# Side-chain chemistry at the interface between a minibinder and pyruvate carboxylase subunit B

The target, from pyruvate carboxylase subunit B of *Geoglobus acetivorans*, has the sequence: MSVYHDLKKSLEKYFEDVREGGFSYKRIEWELDNLIYPYIGNFLATGDISRDEARELFRYCEERLKEFREDL

The starting minibinder, of 91 residues, is: SWREAAEELLGRYSPELAERVRRFLEKAERRGQEANVKLAVYLLLRGAGGEAELFIEHLERQARRNPRVDPEVVRELREIAEEIREERRRA

Structure prediction before any mutation:
């Protein structure tokens, strides 16, 4: 199984759990910026995922984060 | 920073476990593995063990086939995870 698919499955579960747990937009944003994005970036830097794969993972996370914003 | 957030969380644990986690993170840094493990450690410390488990399982799979993931560090991460879970159960 590819690194990309492993990461994607882990992220899918992450967002499922934070949604069920009722986490705030700001807390999820902080975890993305400080923990998850650097984690993805490490695999990009080592070449274990491609630039396109990293872009898709970042896009996925940003799109899921928007869902927590609540309609302002 | 994540280091400051992690230190705050470590303050909720016994001095012995906190020091063990610090030594693990220092070892992981020396081996170029800190970026691989810090997410799981943070989630474990804040009590999100289910989420942490997913990332630990991912790292365990990668350690079998990705030379950039150190299998010794991942094995120690699993040991740390069990110690944190055990202390949280007793608290």
């Amino acid at each position: 199984m590819s690194v990309y698919h492993d990461l994607k499955k882990s992220l899918e579960k992450y967002f499922e759990d934070v949604r069920e747990g009722g986490f705030s937009y700001k807390r999820i944003e902080w975890e993305l910026d400080n923990l998850i994005y650097p984690y993805i970036g490490n695999f990009l830097a080592t070449g274990d995922i491609s630039r396109d794969e990293a872009r898709e993972l970042f896009r996925y996370c940003e799109e899921r984060l928007k869902e927590f914003r609540e309609d302002l | 920073s994540w280091r400051e957030a992690a230190e705050e969380l470590l303050g909720r644990y016994s001095p012995e476990l906190a020091e063990r986690v610090r030594r693990f993170l220092e070892k992981a840094e020396r081996r170029g593995q800190e970026a691989n493990v810090k997410l799981a450690v943070y989630l474990l410390l804040r009590g999100a063990g289910g989420e942490a488990e997913l990332f630990i399982e991912h790292l365990e799979r990668q350690a079998r086939r990705n030379p950039r993931v150190d299998p010794e560090v991942v094995r120690e991460l699993r040991e740390i995870a069990e110690e944190i879970r055990e202390e949280r159960r007793r608290a």

The site is largely helical. It combines nonpolar and aromatic target residues, including F23, W30, L35, I36, Y39 and F43, with polar ones such as D6, S10, D17 and E31. The binder meets it mainly through helices 3 and 4. All structures and changes in binding described here are predictions, not measurements.

## The aromatic contacts and the periphery

The first design combines H58→W and R68→E and comes out behind the start in the prediction. Originally, binder H58 lies against target D6, L7, Y39 and F43, and loop residue R68 against target T46. The variant cannot be placed reliably on the target, and this design alone cannot apportion the blame.

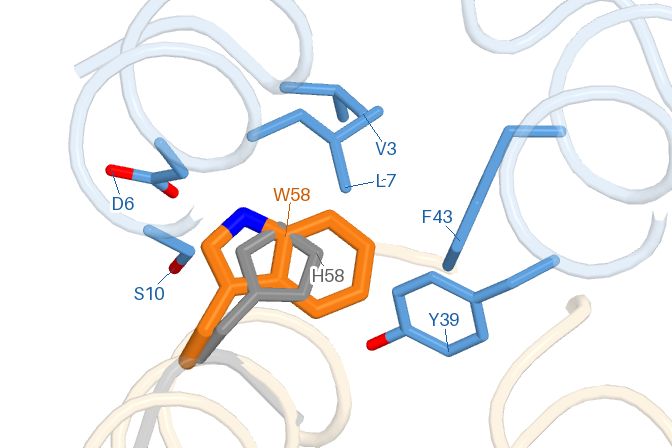
H58→W overlaid on the earlier pose near target D6, L7, Y39 and F43, with the old side chain gray, the new one orange and target residues blue. These views use one predicted model apiece and draw its polar contacts as dashes; the text counts only contacts that most of the models share.

Y42→L, in helix 3, is predicted to weaken binding. The binder's tyrosine rests against target W30, E31 and L35, whereas leucine leaves the binding mode uncertain. Hydrophobicity alone seems a poor replacement for a broad ring.

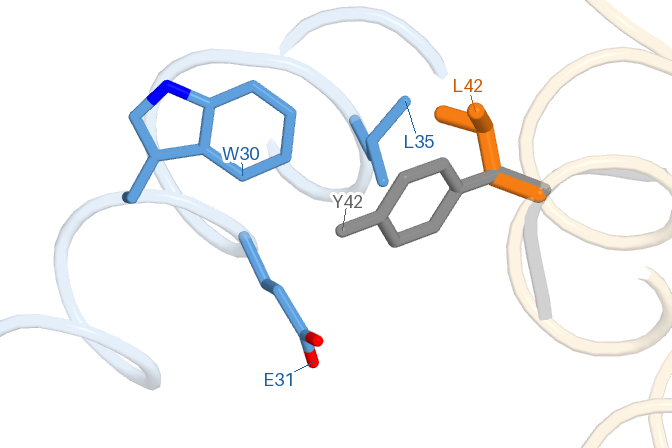
Y42→L overlaid on the earlier pose beside target W30, E31 and L35.

E34→V leaves the score about level. Neither side chain at this helix 3 position keeps a steady contact with the target, although binder H58 loses touch with target D6. The substitution is not kept.

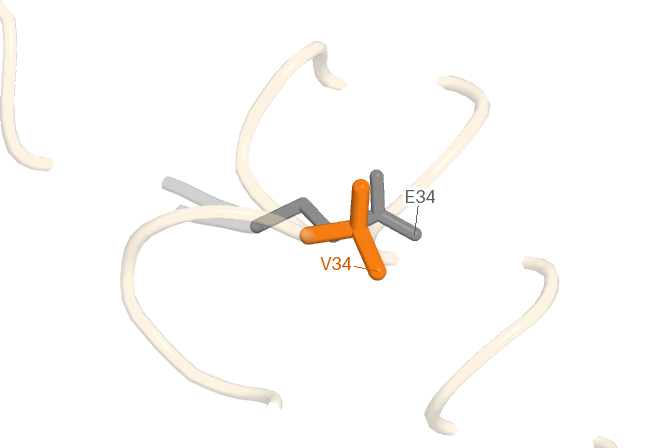
E34→V, with no target residue close enough to draw.

R68→E on its own also makes little predicted difference and is dropped. Glutamate leans on target T46 as arginine does, so charge appears unimportant here. This points to the tryptophan at binder position 58, perhaps through its bulk, as the problem in the first design.

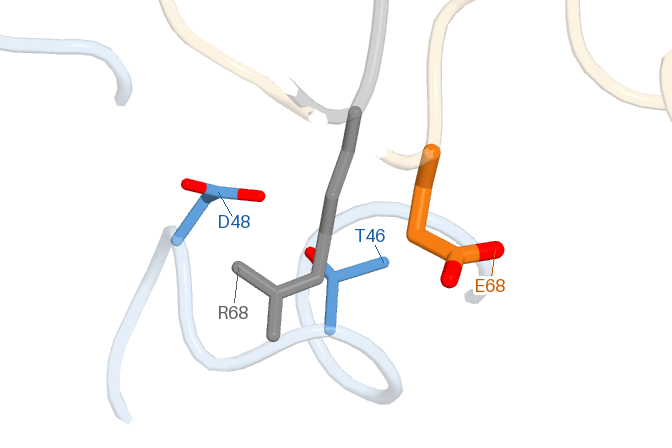
R68→E near target T46 and D48.

With L39→Y, the design is inferior by the score. The binder's leucine, in helix 3, nestles among target L35, I36 and Y39, and the variant yields no dependable complex. A larger, rigid ring with a polar tip probably fits this hydrophobic patch poorly.

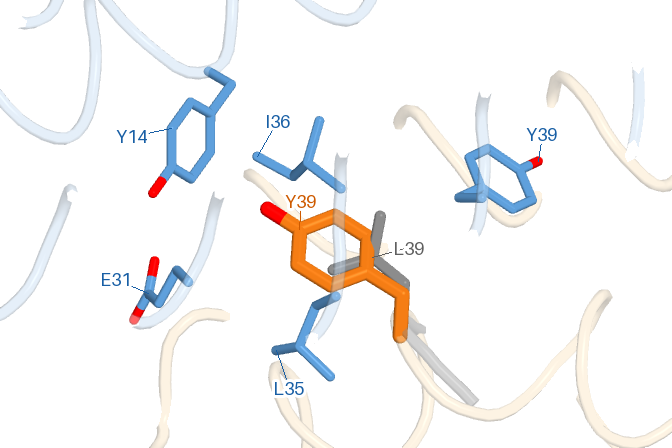
L39→Y among target L35, I36 and Y39.

## Helix 4 along the target's S10 and D17

Pairing E34→V with L54→E is predicted to strengthen binding. Binder position 34 still has no steady partner, while position 54 exchanges leucine's contact with target K13 for glutamate's with target S10. Since E34→V alone is neutral, L54→E is the likelier cause. An acid may suit this polar, lysine-bearing stretch, although no salt bridge appears. Both substitutions pass into the best design so far.

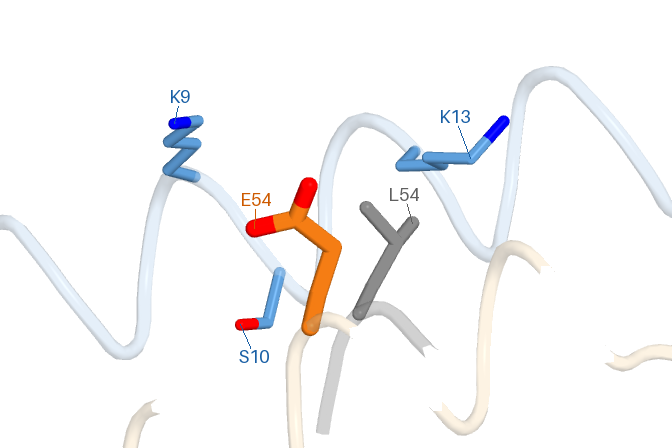
L54→E near target K9, S10 and K13.

Adding E51→S comes out ahead in the prediction and is carried forward. The binder's glutamate touches target K13 and D17, bringing two negative charges together. With serine, both side chain and backbone hydrogen-bond to D17, so a likely repulsion gives way to a favorable pairing. Binder H58 also gains a hydrogen bond to target Y39.

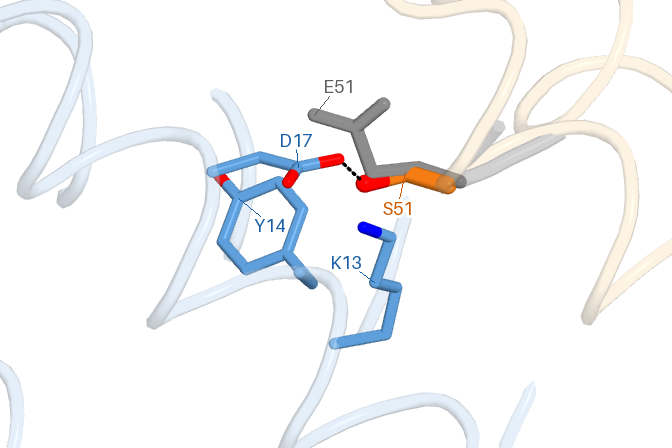
E51→S beside target K13, Y14 and D17.

F55→Q falls far behind the best design so far in the prediction. The binder's phenylalanine lies against target S10 and Y39, and glutamine hydrogen-bonds to both while still touching Y39. Binder Y42 even gains a hydrogen bond to target E31. However, binder H58 and L59 lose interactions with target Y39, and binder K38 parts from target P38. The new polar bonds apparently cannot repay the loss of the ring and the packing around it.

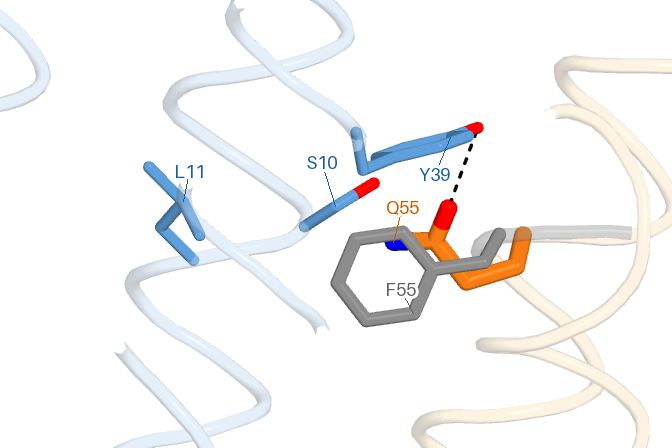
F55→Q near target S10, L11 and Y39.

## The charged and polar positions of helix 3

K38→E is predicted to weaken binding greatly. The binder's lysine lies along target L35 and P38 and hydrogen-bonds to the backbone of target N34. Glutamate, shorter and unable to donate that bond, only grazes these residues. Farther away, binder H58 loses its bond to target Y39, and binder Q62 its contact with target F43.

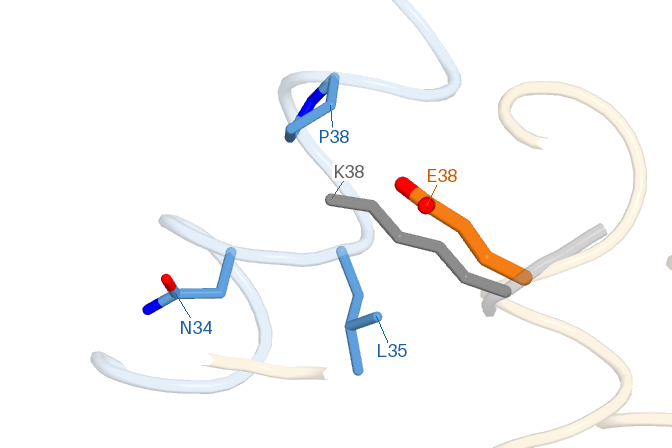
K38→E beside target N34, L35 and P38.

The R46→Q design is far inferior by the score. The binder's arginine rests on target F23 and forms a salt bridge with target E31, despite the like charge of target R27 nearby. Glutamine merely brushes R27, and the bond from binder H58 to target Y39 again disappears. The bridge and the packing seem to outweigh any repulsion.

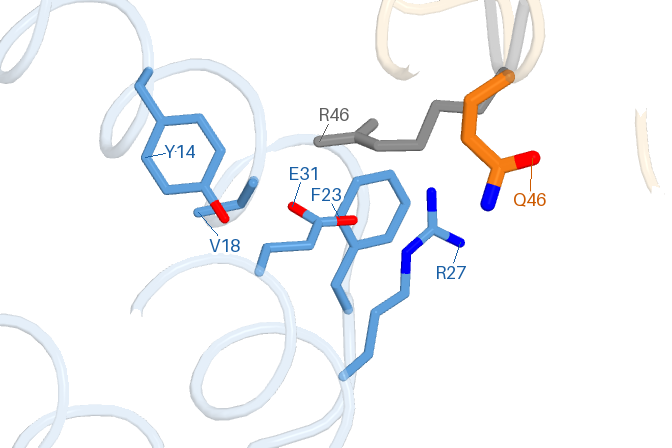
R46→Q near target F23, R27 and E31.

The reversion V34→E leaves predicted binding essentially unchanged, so valine stays. Neither residue holds a contact with the target, which supports crediting the earlier paired gain to L54→E.

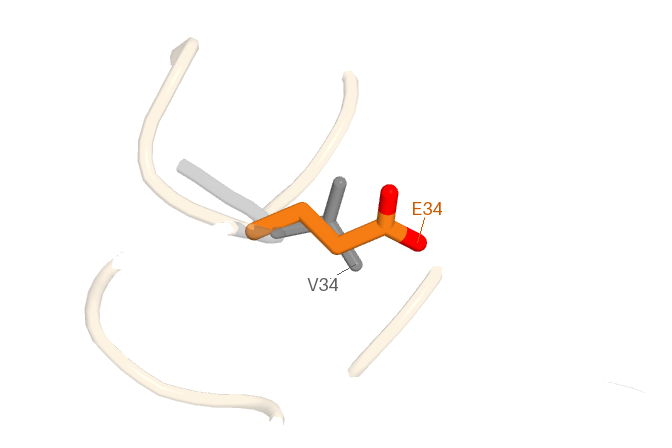
V34→E, with no target residue within drawing range.

## Helix 4 near the target's Y14 and Y39

S51→W comes out far behind in the prediction. Tryptophan spreads over target K13, Y14 and D17 and still hydrogen-bonds to D17, but the backbone bond seen with serine is gone. Binder A35 gains contact with target N42, while binder K38 loses target P38. The bulky ring may shift the binder, making its added contacts a poor trade.

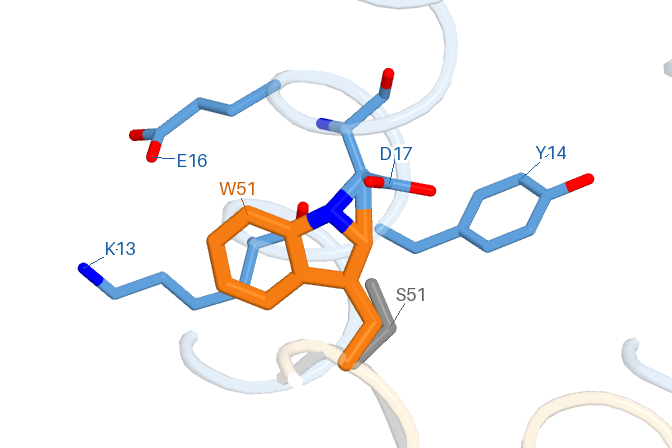
S51→W beside target K13, Y14 and D17.

H58→N is predicted to strengthen binding greatly and joins the best design so far. Asparagine gives up histidine's packing against target Y39 and F43, but stays against D6 and L7, keeps the hydrogen bond to Y39 and adds one to target S10. Elsewhere, binder N36 settles against target N42, binder A48 reaches target F23, and the backbone of binder G50 bonds to target D17. A compact amide plausibly lets the surfaces sit closer, consistent with tryptophan's apparent cost here.

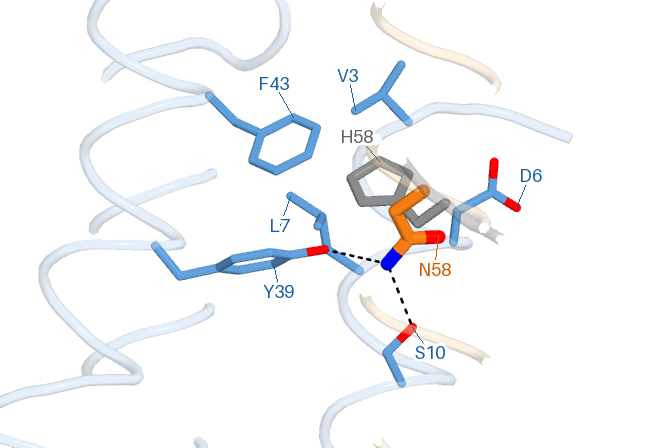
H58→N among target D6, L7, S10, Y39 and F43.

## Helix 3 across the target's E31 and L35

Y42→K is far inferior by the score to the best design so far. Lysine could in principle pair with target E31, but no credible arrangement of the complex emerges. Like leucine, it lacks the flat face that the binder's tyrosine offers target W30, E31 and L35.

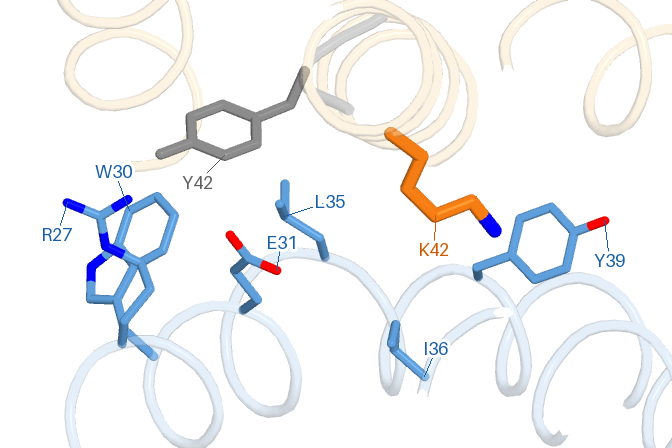
Y42→K overlaid on the earlier pose near target W30, E31 and L35.

R46→L is predicted to weaken binding. Leucine cannot form arginine's salt bridge with target E31 and only skims target F23, R27 and E31. Binder L43, A48 and G50 also lose their contacts with target Y14, F23 and D17, respectively. With glutamine and leucine both falling short, the position seems to need reach and positive charge.

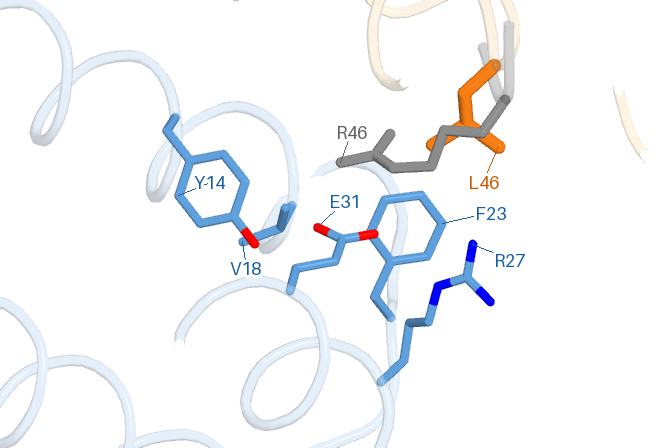
R46→L near target F23, R27 and E31.

Together, L39→M and Y42→I come out far behind in the prediction. Methionine preserves leucine's contacts with target L35, I36 and Y39, but isoleucine retains only target L35, abandoning W30 and E31. Binder W2, N36 and A48 lose contacts as well. The other results at position 42 make the missing tyrosine the likelier cause, though neither substitution is tested alone.

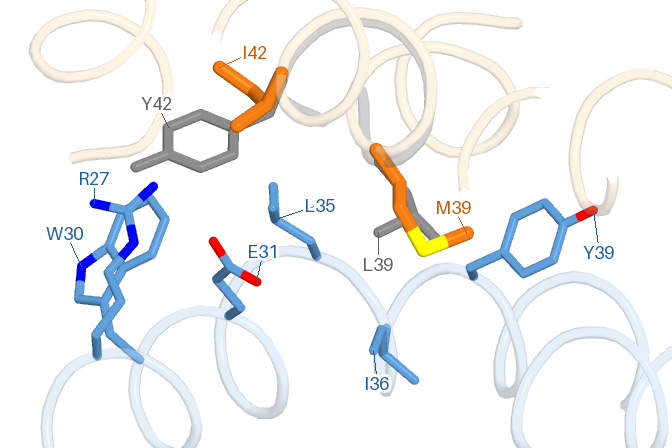
L39→M and Y42→I near target W30, E31, L35, I36 and Y39.

## What the target asks of a binder

The best design overall carries E34→V, E51→S, L54→E and H58→N. It is far superior to the start by the score, and its interface is predicted with confidence.

Its sequence is: SWREAAEELLGRYSPELAERVRRFLEKAERRGQVANVKLAVYLLLRGAGGSAEEFIENLERQARRNPRVDPEVVRELREIAEEIREERRRA

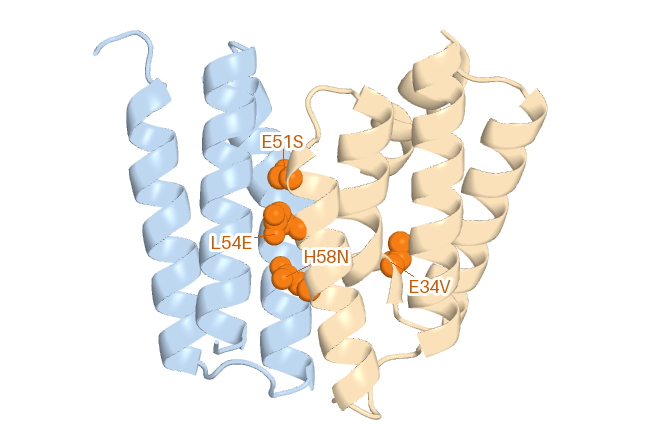
The final complex, with the target pale blue, the binder pale orange and side chains that differ from the start as orange spheres.

The predictions favor a nonpolar core in the binder: leucine at 39 against target L35, I36 and Y39, tyrosine at 42 across target W30, E31 and L35, and phenylalanine at 55 against target S10, L11, Y14 and Y39. They also favor long, basic side chains on helix 3, with binder K38 reaching the backbone of target N34 and binder R46 bridging to target E31.

On helix 4, they favor small polar residues, serine at 51 beside target D17 and asparagine at 58 bonding to target S10 and Y39, along with glutamate at 54. Binder positions 34 and 68 tolerate the alternatives tried.

The predictions argue against replacing the rings at binder positions 42 and 55, removing the positive charge at 38 or 46, placing an acid at 51 beside target D17, or putting bulky aromatics at 39, 51 and probably 58.